# Side-chain substitutions in a nanobody against a helix-turn-helix protein

The target is a helix-turn-helix type 11 domain-containing protein from Candidatus Aenigmatarchaeota archaeon. Its site is a largely hydrophobic, mostly helical surface, approached here by a 118-residue nanobody.

Target sequence: MVVFSLDKTIKVLIALARERLTKKQKLILRYLRDNHENITVTSLVPVLSEKLNCSESAVWNNLRSLRKASLVSYGCLDSKGIPAKLTDFGEIVSRELEVRV

Starting nanobody: QVQLVESGGGLVQAGGSLRLSCAASGSISSIVIMGWYRQAPGKERELVAAIFTGSDYTYYADSVKGRFTISRDNAKNTVYLQMNSLKPEDTAVYYCAALDARVPIVYWGQGTQVTVSS

The predicted pose of the binder on its target:
């Protein structure tokens, strides 16, 4: 009887998801994991620009990439009060960012 | 809650091509990765190719790069594995897999045999 381990399969796919991330993308995910406040993407961008020491344009580019990867969500039509947050997959990937330690 | 139905396996001569299909149905809204694993007799199961459902990102094992292409039909929740320039070493049971991020679980198809004769 062949049994697929859930941990092995998840670990490989999570490792793949992590490998594709840039340093800035990893830092954005860790920030969102560690900060549970309701913050809109328009309010978040200047904060990340300051914390990552990069332009707001660079922050937007990374957030768009993370959204396309299904790791973060935020209002794409800029509806009021839609917070920027990790998706369920973003939560899983962000938890695994610290496995090395 | 998720069902994966594979098709397209079979017997082919070395150098030939096959296209595998995997149709996903059920509660698929939280599937974030779909892909293909394979297992040959006496070998460990390996990830062959994967595609993220929300982006253009794809992954290929080194042994298949340049020969295999994974793609997704947006409308039908179906992934395809186009396998070209097949080698006897590609002989294996191929399994479709889908990662559901909400219940960190992988759903599996029943597997389809691919046999490449020399």
């Amino acid at each position: 009887m062949v049994v697929f381990s859930l941990d092995k399969t998840i670990k490989v796919l999570i490792a793949l998801a992590r490998e594709r991330l840039t340093k800035k993308q990893k830092l954005i995910l860790r920030y969102l994991r560690d900060n549970h406040e309701n913050i809109t993407v328009t309010s978040l961008v200047p904060v990340l620009s300051e914390k990552l020491n990069c332009s707001e344009s660079a922050v937007w580019n990374n957030l768009r990439s993370l959204r396309k990867a299904s790791l973060v969500s935020y209002g794409c039509l800029d509806s009021k009060g839609i917070p920027a947050k990790l998706t369920d997959f973003g939560e899983i990937v962000s938890r695994e960012l610290e496995v090395r330690v | 809650q998720v069902q994966l139905v594979e098709s397209g396996g079979g017997l082919v001569q070395a150098g030939g091509s096959l296209r595998l299909s995997c149709a996903a149905s059920g509660s698929i809204s939280s599937i974030v990765i779909m892909g293909w694993y394979r297992q040959a007799p006496g070998k460990e199961r390996e990830l062959v190719a994967a595609i993220f459902t929300g982006s253009d990102y794809t992954y290929y094992a080194d042994s298949v790069k340049g020969r295999f292409t994974i793609s997704r039909d947006n409308a039908k929740n179906t992934v395809y594995l186009q396998m070209n320039s097949l080698k006897p070493e590609d002989t294996a049971v191929y399994y479709c897999a889908a990662l559901d991020a909400r219940v960190p679980i992988v759903y599996w198809g029943q597997g389809t045999q691919v046999t490449v004769s020399s």

Numbering runs sequentially along each chain, without an antibody scheme. All structures and binding outcomes are computed, not measured. Each design is compared with the parent sequence, the best so far, and replaces it only if predicted to bind better.

## Design 1: R102N

The binder's R102, in CDR3, grazes target D88. Once R102N is adopted, the binder is predicted to bind about as before. N102 has no consistent partner, suggesting that the nearby opposite charges contribute little. The parent sequence stays.

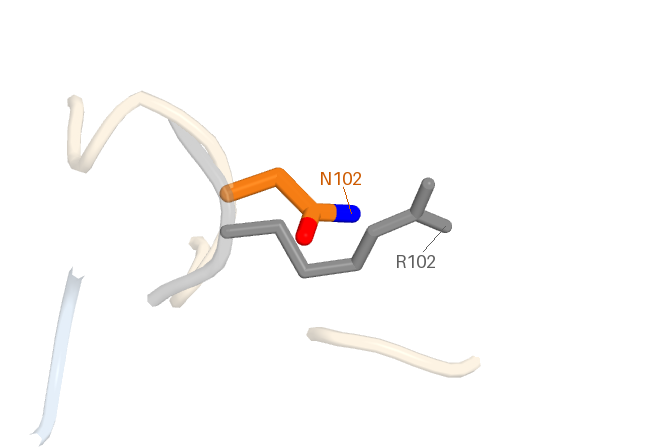
R102N, with no target residue near enough to draw and the old binder overlaid on the new pose; close-ups show old side chains gray, new ones orange and target residues blue. In every panel, a dashed line is a polar contact in that particular model; only those that persist from model to model count as bonds in the text.

## Design 2: V32R

V32, in the binder's CDR1, rests against target F89. If the binder takes on V32R, its predicted engagement is severely impaired. No reliable pose emerges; a long, charged side chain may be hard to accommodate in this setting.

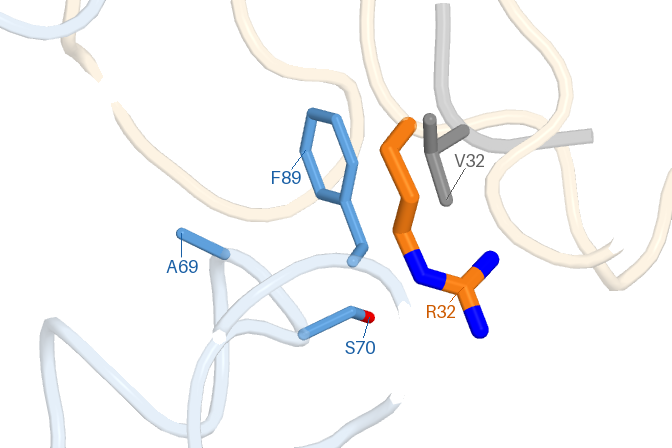
V32R with target A69, S70 and F89.

## Design 3: V32D

V32D puts a short, acidic side chain in place of the valine touching target F89. The predicted verdict is greatly reduced binding. The pose is uncertain, but a carboxylate would plausibly be a poor partner for the nonpolar ring.

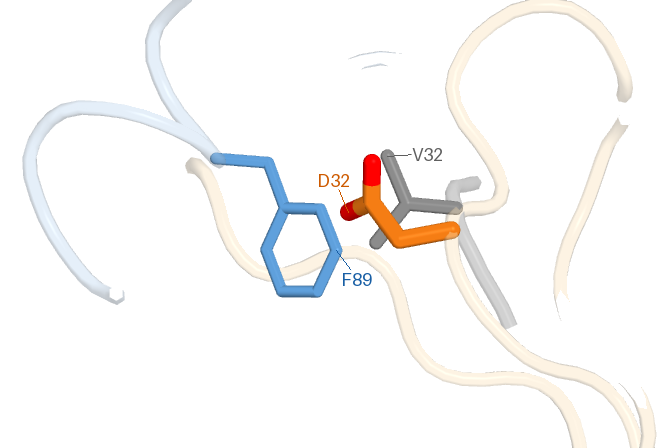
V32D with target F89.

## Design 4: V32M

V32M keeps the neighbor of target F89 hydrophobic but lengthens it. Once it is adopted, the binder is expected to bind far more loosely, with no dependable pose. Charge alone therefore cannot explain these losses; valine's compact shape may matter in this parent sequence.

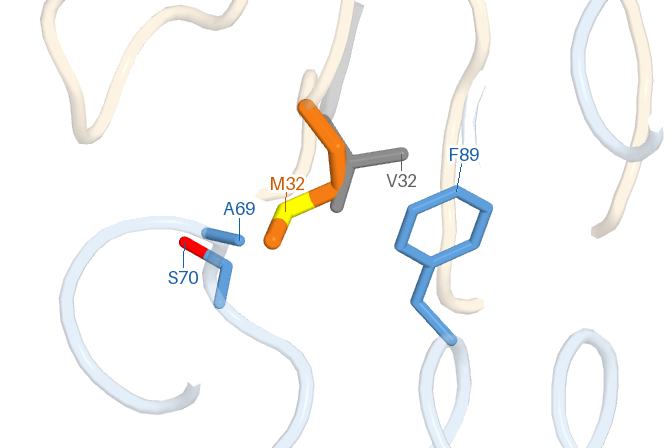
V32M with target A69, S70 and F89.

## Design 5: Y57S

The binder's Y57, in CDR2, lies against target L16 and R20. If the binder takes on Y57S, its engagement will likely be enhanced, making this the parent sequence.

The pose shifts. S57 and the backbone of binder T58 hydrogen-bond to R20, while framework R45 and W108 leave target F4. Removing the ring probably lets the loop approach the arginine, a good hydrogen-bond donor.

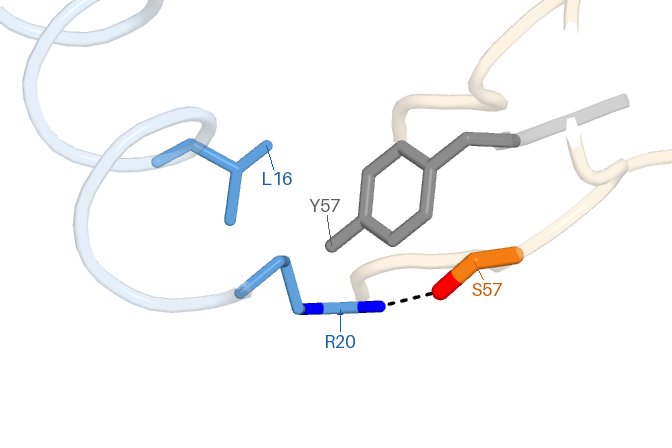
Y57S with target L16 and R20.

## Design 6: V32R

V32R is now tested alongside S57, with V32 still contacting target F89. The predicted verdict is sharply reduced binding. Again no trustworthy pose appears, so the CDR2 change does not by itself make arginine acceptable.

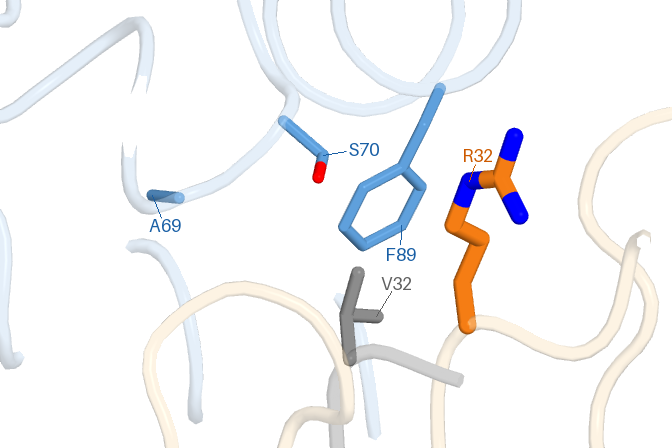
V32R beside target A69, S70 and F89.

## Design 7: F52M, V103F and V106W

In CDR2, binder F52 meets target L16, A17 and R20. In CDR3, V103 brushes target F4 and I92, and V106 contacts I10. Once F52M, V103F and V106W are adopted, predicted binding is much looser. Without a reliable pose, the lost ring cannot be separated from possible crowding in CDR3.

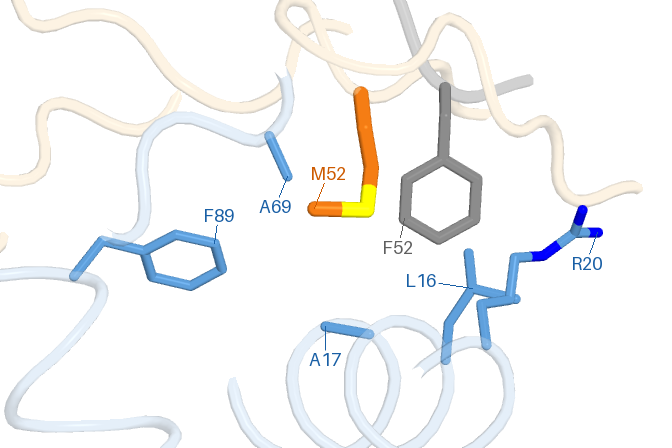
F52M with target L16, A17, R20, A69 and F89.

## Design 8: F52W and V106Y

These substitutions enlarge binder F52, against target L16, A17 and R20, and V106, against I10. If the binder takes on both, its engagement will likely be badly impaired. The model cannot place it with confidence; either ring might be too bulky.

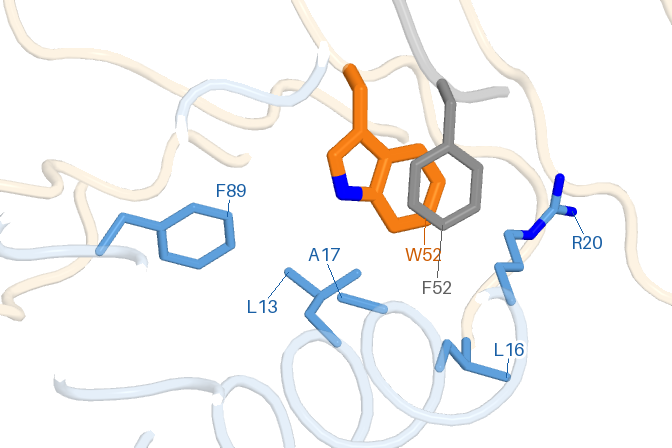
F52W with target L13, L16, A17, R20 and F89.

## Design 9: V32Y, T58A and I105L

Binder V32 contacts target F89, the T58 backbone bonds to R20, and CDR3's I105 skims I10. The predicted verdict on V32Y, T58A and I105L is greatly reduced binding. No dependable pose results. Earlier sensitivity at position 32 makes tyrosine a suspect, though its effect is not isolated.

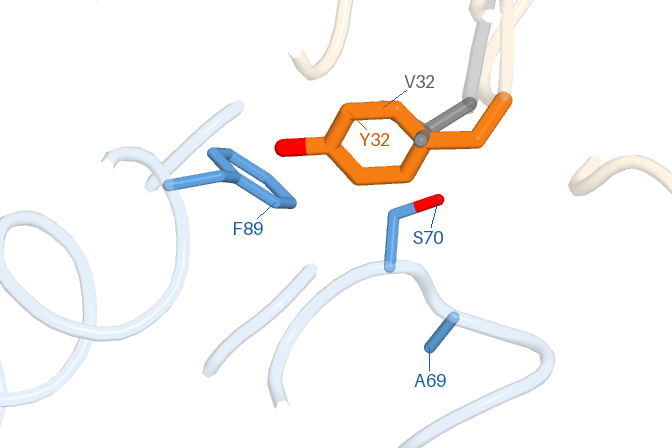
V32Y with target A69, S70 and F89, the variant overlaid on the earlier design's pose.

## Design 10: T58P and A101G

The binder's T58 backbone bonds to target R20, and A101, in CDR3, leans on F89. Once T58P and A101G are adopted, the binder is predicted to bind more tightly, and both enter the parent sequence.

P58 keeps the backbone bond, and S57 now bonds to R20 through its backbone instead of its side chain. G101 lightly touches target D88, F89 and I92, while binder P104 gains target L6. Proline may steady CDR2, or glycine may let CDR3 settle; neither can be credited alone.

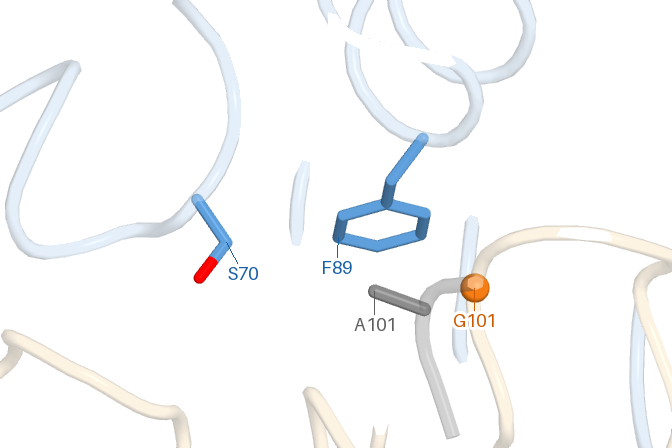
A101G with target S70 and F89.

## Design 11: G101P

Binder G101 sits lightly against target D88, F89 and I92. If the binder takes on G101P, its engagement will likely be impaired. P101 presses against F89, but framework Y37 loses a hydrogen bond to the backbone of target T9. The rigid ring may disturb how the binder sits.

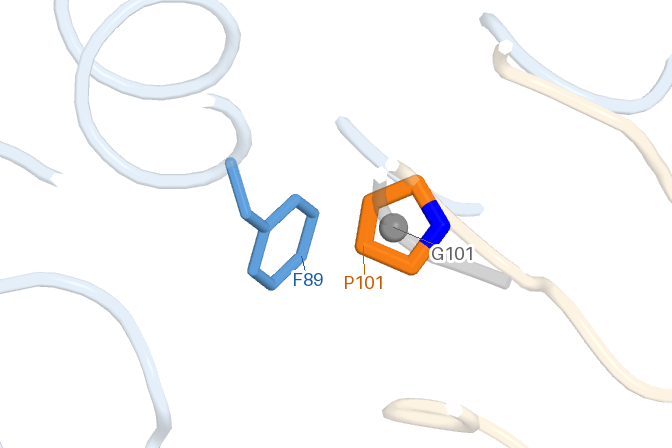
G101P with target F89.

## Design 12: T53I, S57V and Y59L

In the binder's CDR2, T53 grazes target K68, A69 and S70, the S57 backbone bonds to R20, and Y59 covers L16. The predicted verdict on T53I, S57V and Y59L is much weaker binding. The pose is unresolved, so there are no contacts to explain the loss.

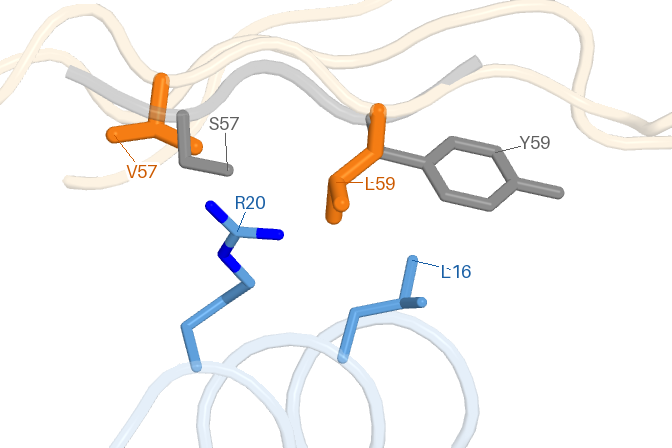
Y59L and S57V with target L16 and R20.

## Design 13: Y59L and R102T

Binder Y59 lies against target L16, and R102 now rests on D88. Once Y59L and R102T are adopted, the binder is expected to bind far more loosely, without a credible pose. Y59L is shared with the previous design, hinting that leucine cannot replace the broad ring, although it is never tested alone.

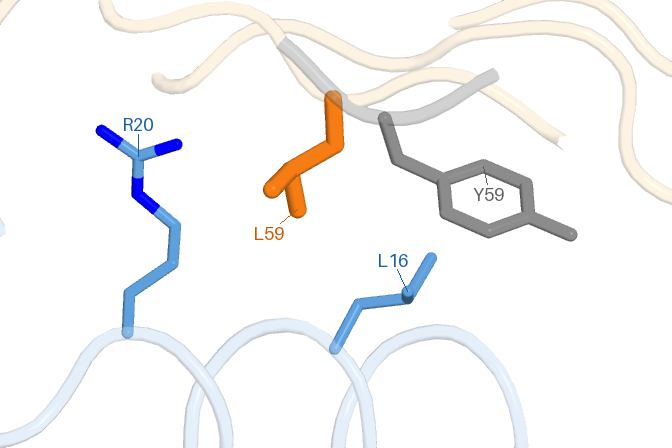
Y59L with target L16 and R20.

## Design 14: F52Y, R102L and I105V

Binder F52 contacts target L16, A17 and R20, R102 meets D88, and I105 brushes I10. If the binder takes on F52Y, R102L and I105V, its predicted engagement is severely impaired.

Y52 keeps A17 and R20 but trades L16 for A69. L102 only grazes D88, V105 still brushes I10, and binder P104 loses target L6. Looser packing in both loops may be responsible.

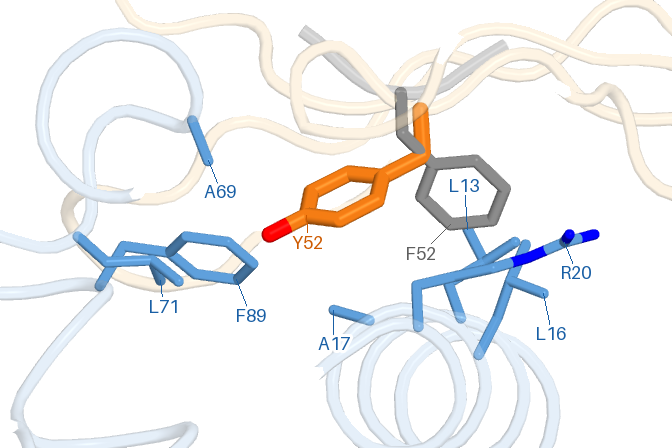
F52Y with target L13, L16, A17, R20, A69, L71 and F89.

## Design 15: I33V and G101I

The binder's I33, in CDR1, sits against target L13, while G101 skims D88, F89 and I92. The predicted verdict on I33V and G101I is sharply reduced binding.

The shorter V33 hardly reaches L13. I101 contacts F89 and I92, but binder L99 loses F89, P104 loses I92, and Y37 loses its bond to T9. As with proline, bulk at 101 may displace useful neighbors.

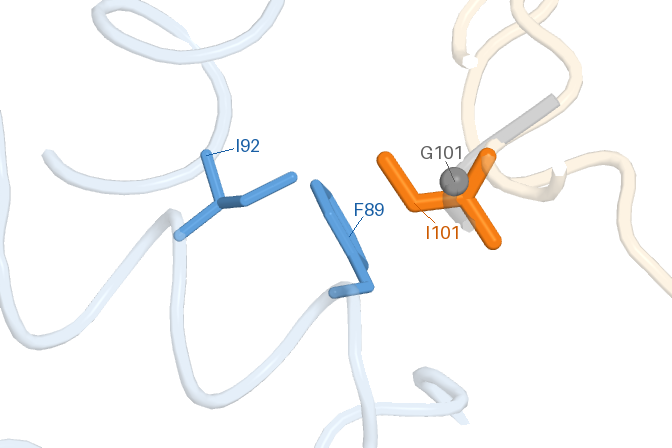
G101I with target F89 and I92.

## Design 16: I33Y, F52L and P58A

Binder I33 touches target L13, F52 meets L16, A17 and R20, and the P58 backbone bonds to R20. Once I33Y, F52L and P58A are adopted, predicted binding is far looser. No reliable pose emerges; reshaping the hydrophobic contacts may spoil the fit, but the cause is unresolved.

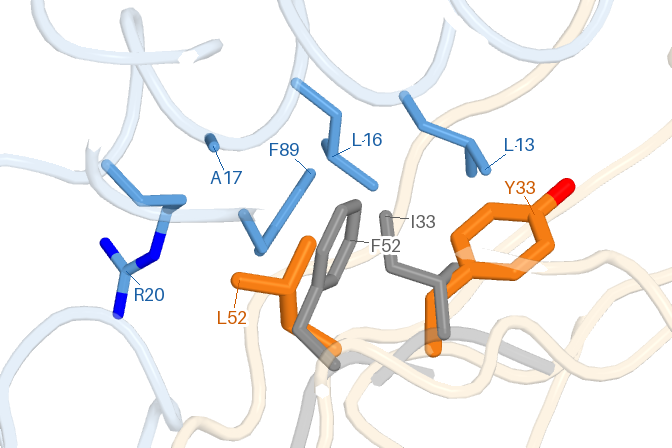
F52L and I33Y with target L13, L16, A17, R20 and F89.

## Design 17: V106I

Binder V106 rests against target I10. If the binder takes on V106I, its engagement will likely be enhanced, and this becomes the parent sequence. I106 keeps I10 and also reaches L13. The added carbon probably fills a small hydrophobic gap while preserving valine's branched shape.

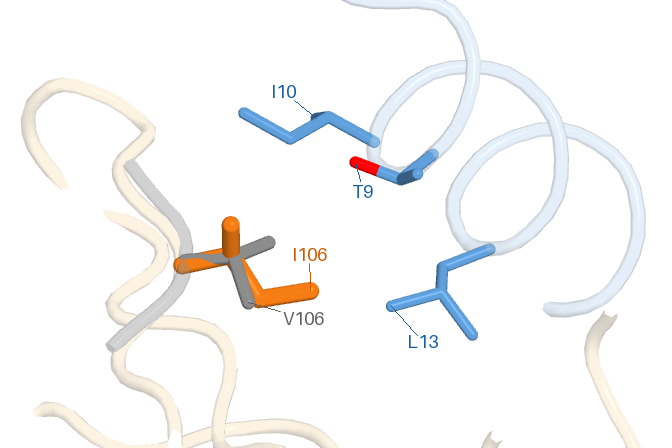
V106I with target T9, I10 and L13.

## Design 18: V32R, T53I and S55F

Binder V32 contacts target F89. In CDR2, T53 grazes K68, A69 and S70, and S55 brushes R20. The predicted verdict on V32R, T53I and S55F is improved binding, and all are carried forward.

F55 nestles among target A17, R20, L21, A69, L71 and F89. R32 lies against S70 and F89, I53 skims K68 and A69, and binder I33 regains F89. The new ring plausibly anchors CDR2 in a nonpolar hollow, though no substitution is isolated. Arginine at 32, so costly earlier, appears to depend on its surroundings.

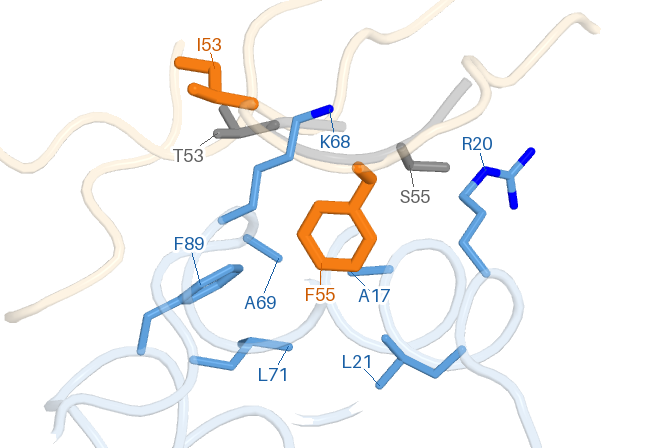
S55F and T53I with target A17, R20, L21, K68, A69, L71 and F89.

## What the target asks of a binder

Design 18 is the best overall, with a confidently modelled interface and far better predicted binding than the start. It carries V32R, T53I, S55F, Y57S, T58P, A101G and V106I.

Final sequence: QVQLVESGGGLVQAGGSLRLSCAASGSISSIRIMGWYRQAPGKERELVAAIFIGFDSPYYADSVKGRFTISRDNAKNTVYLQMNSLKPEDTAVYYCAALDGRVPIIYWGQGTQVTVSS

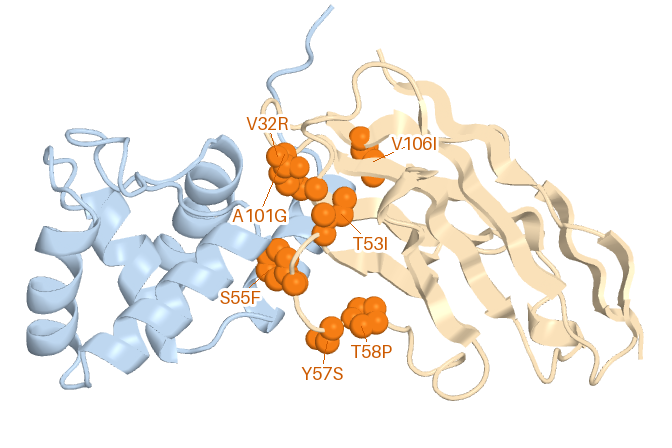
The final complex, with the target pale blue, the binder pale orange and side chains that differ from the start as orange spheres.

The predictions favor closely fitted hydrophobic side chains. Binder F52, F55 and Y59 supply aromatic rings to the surface around target L16, A17 and L21. Binder I33, L47, L99, P104 and I106 supply aliphatic packing across target L6, I10, L13, F89 and I92, while Y37 and W108 flank T9.

They also favor small residues where the backbone makes contact. Serine at 57, followed by proline, presents backbone acceptors to target R20, and G101 forms a backbone-to-backbone hydrogen bond with target F89 in the final model.

They disfavor proline at 101 and changing V32 alone. With less certainty, because these substitutions come in groups, they also argue against replacing I33, F52 or Y59, or placing isoleucine at 101 or an aromatic ring at 106.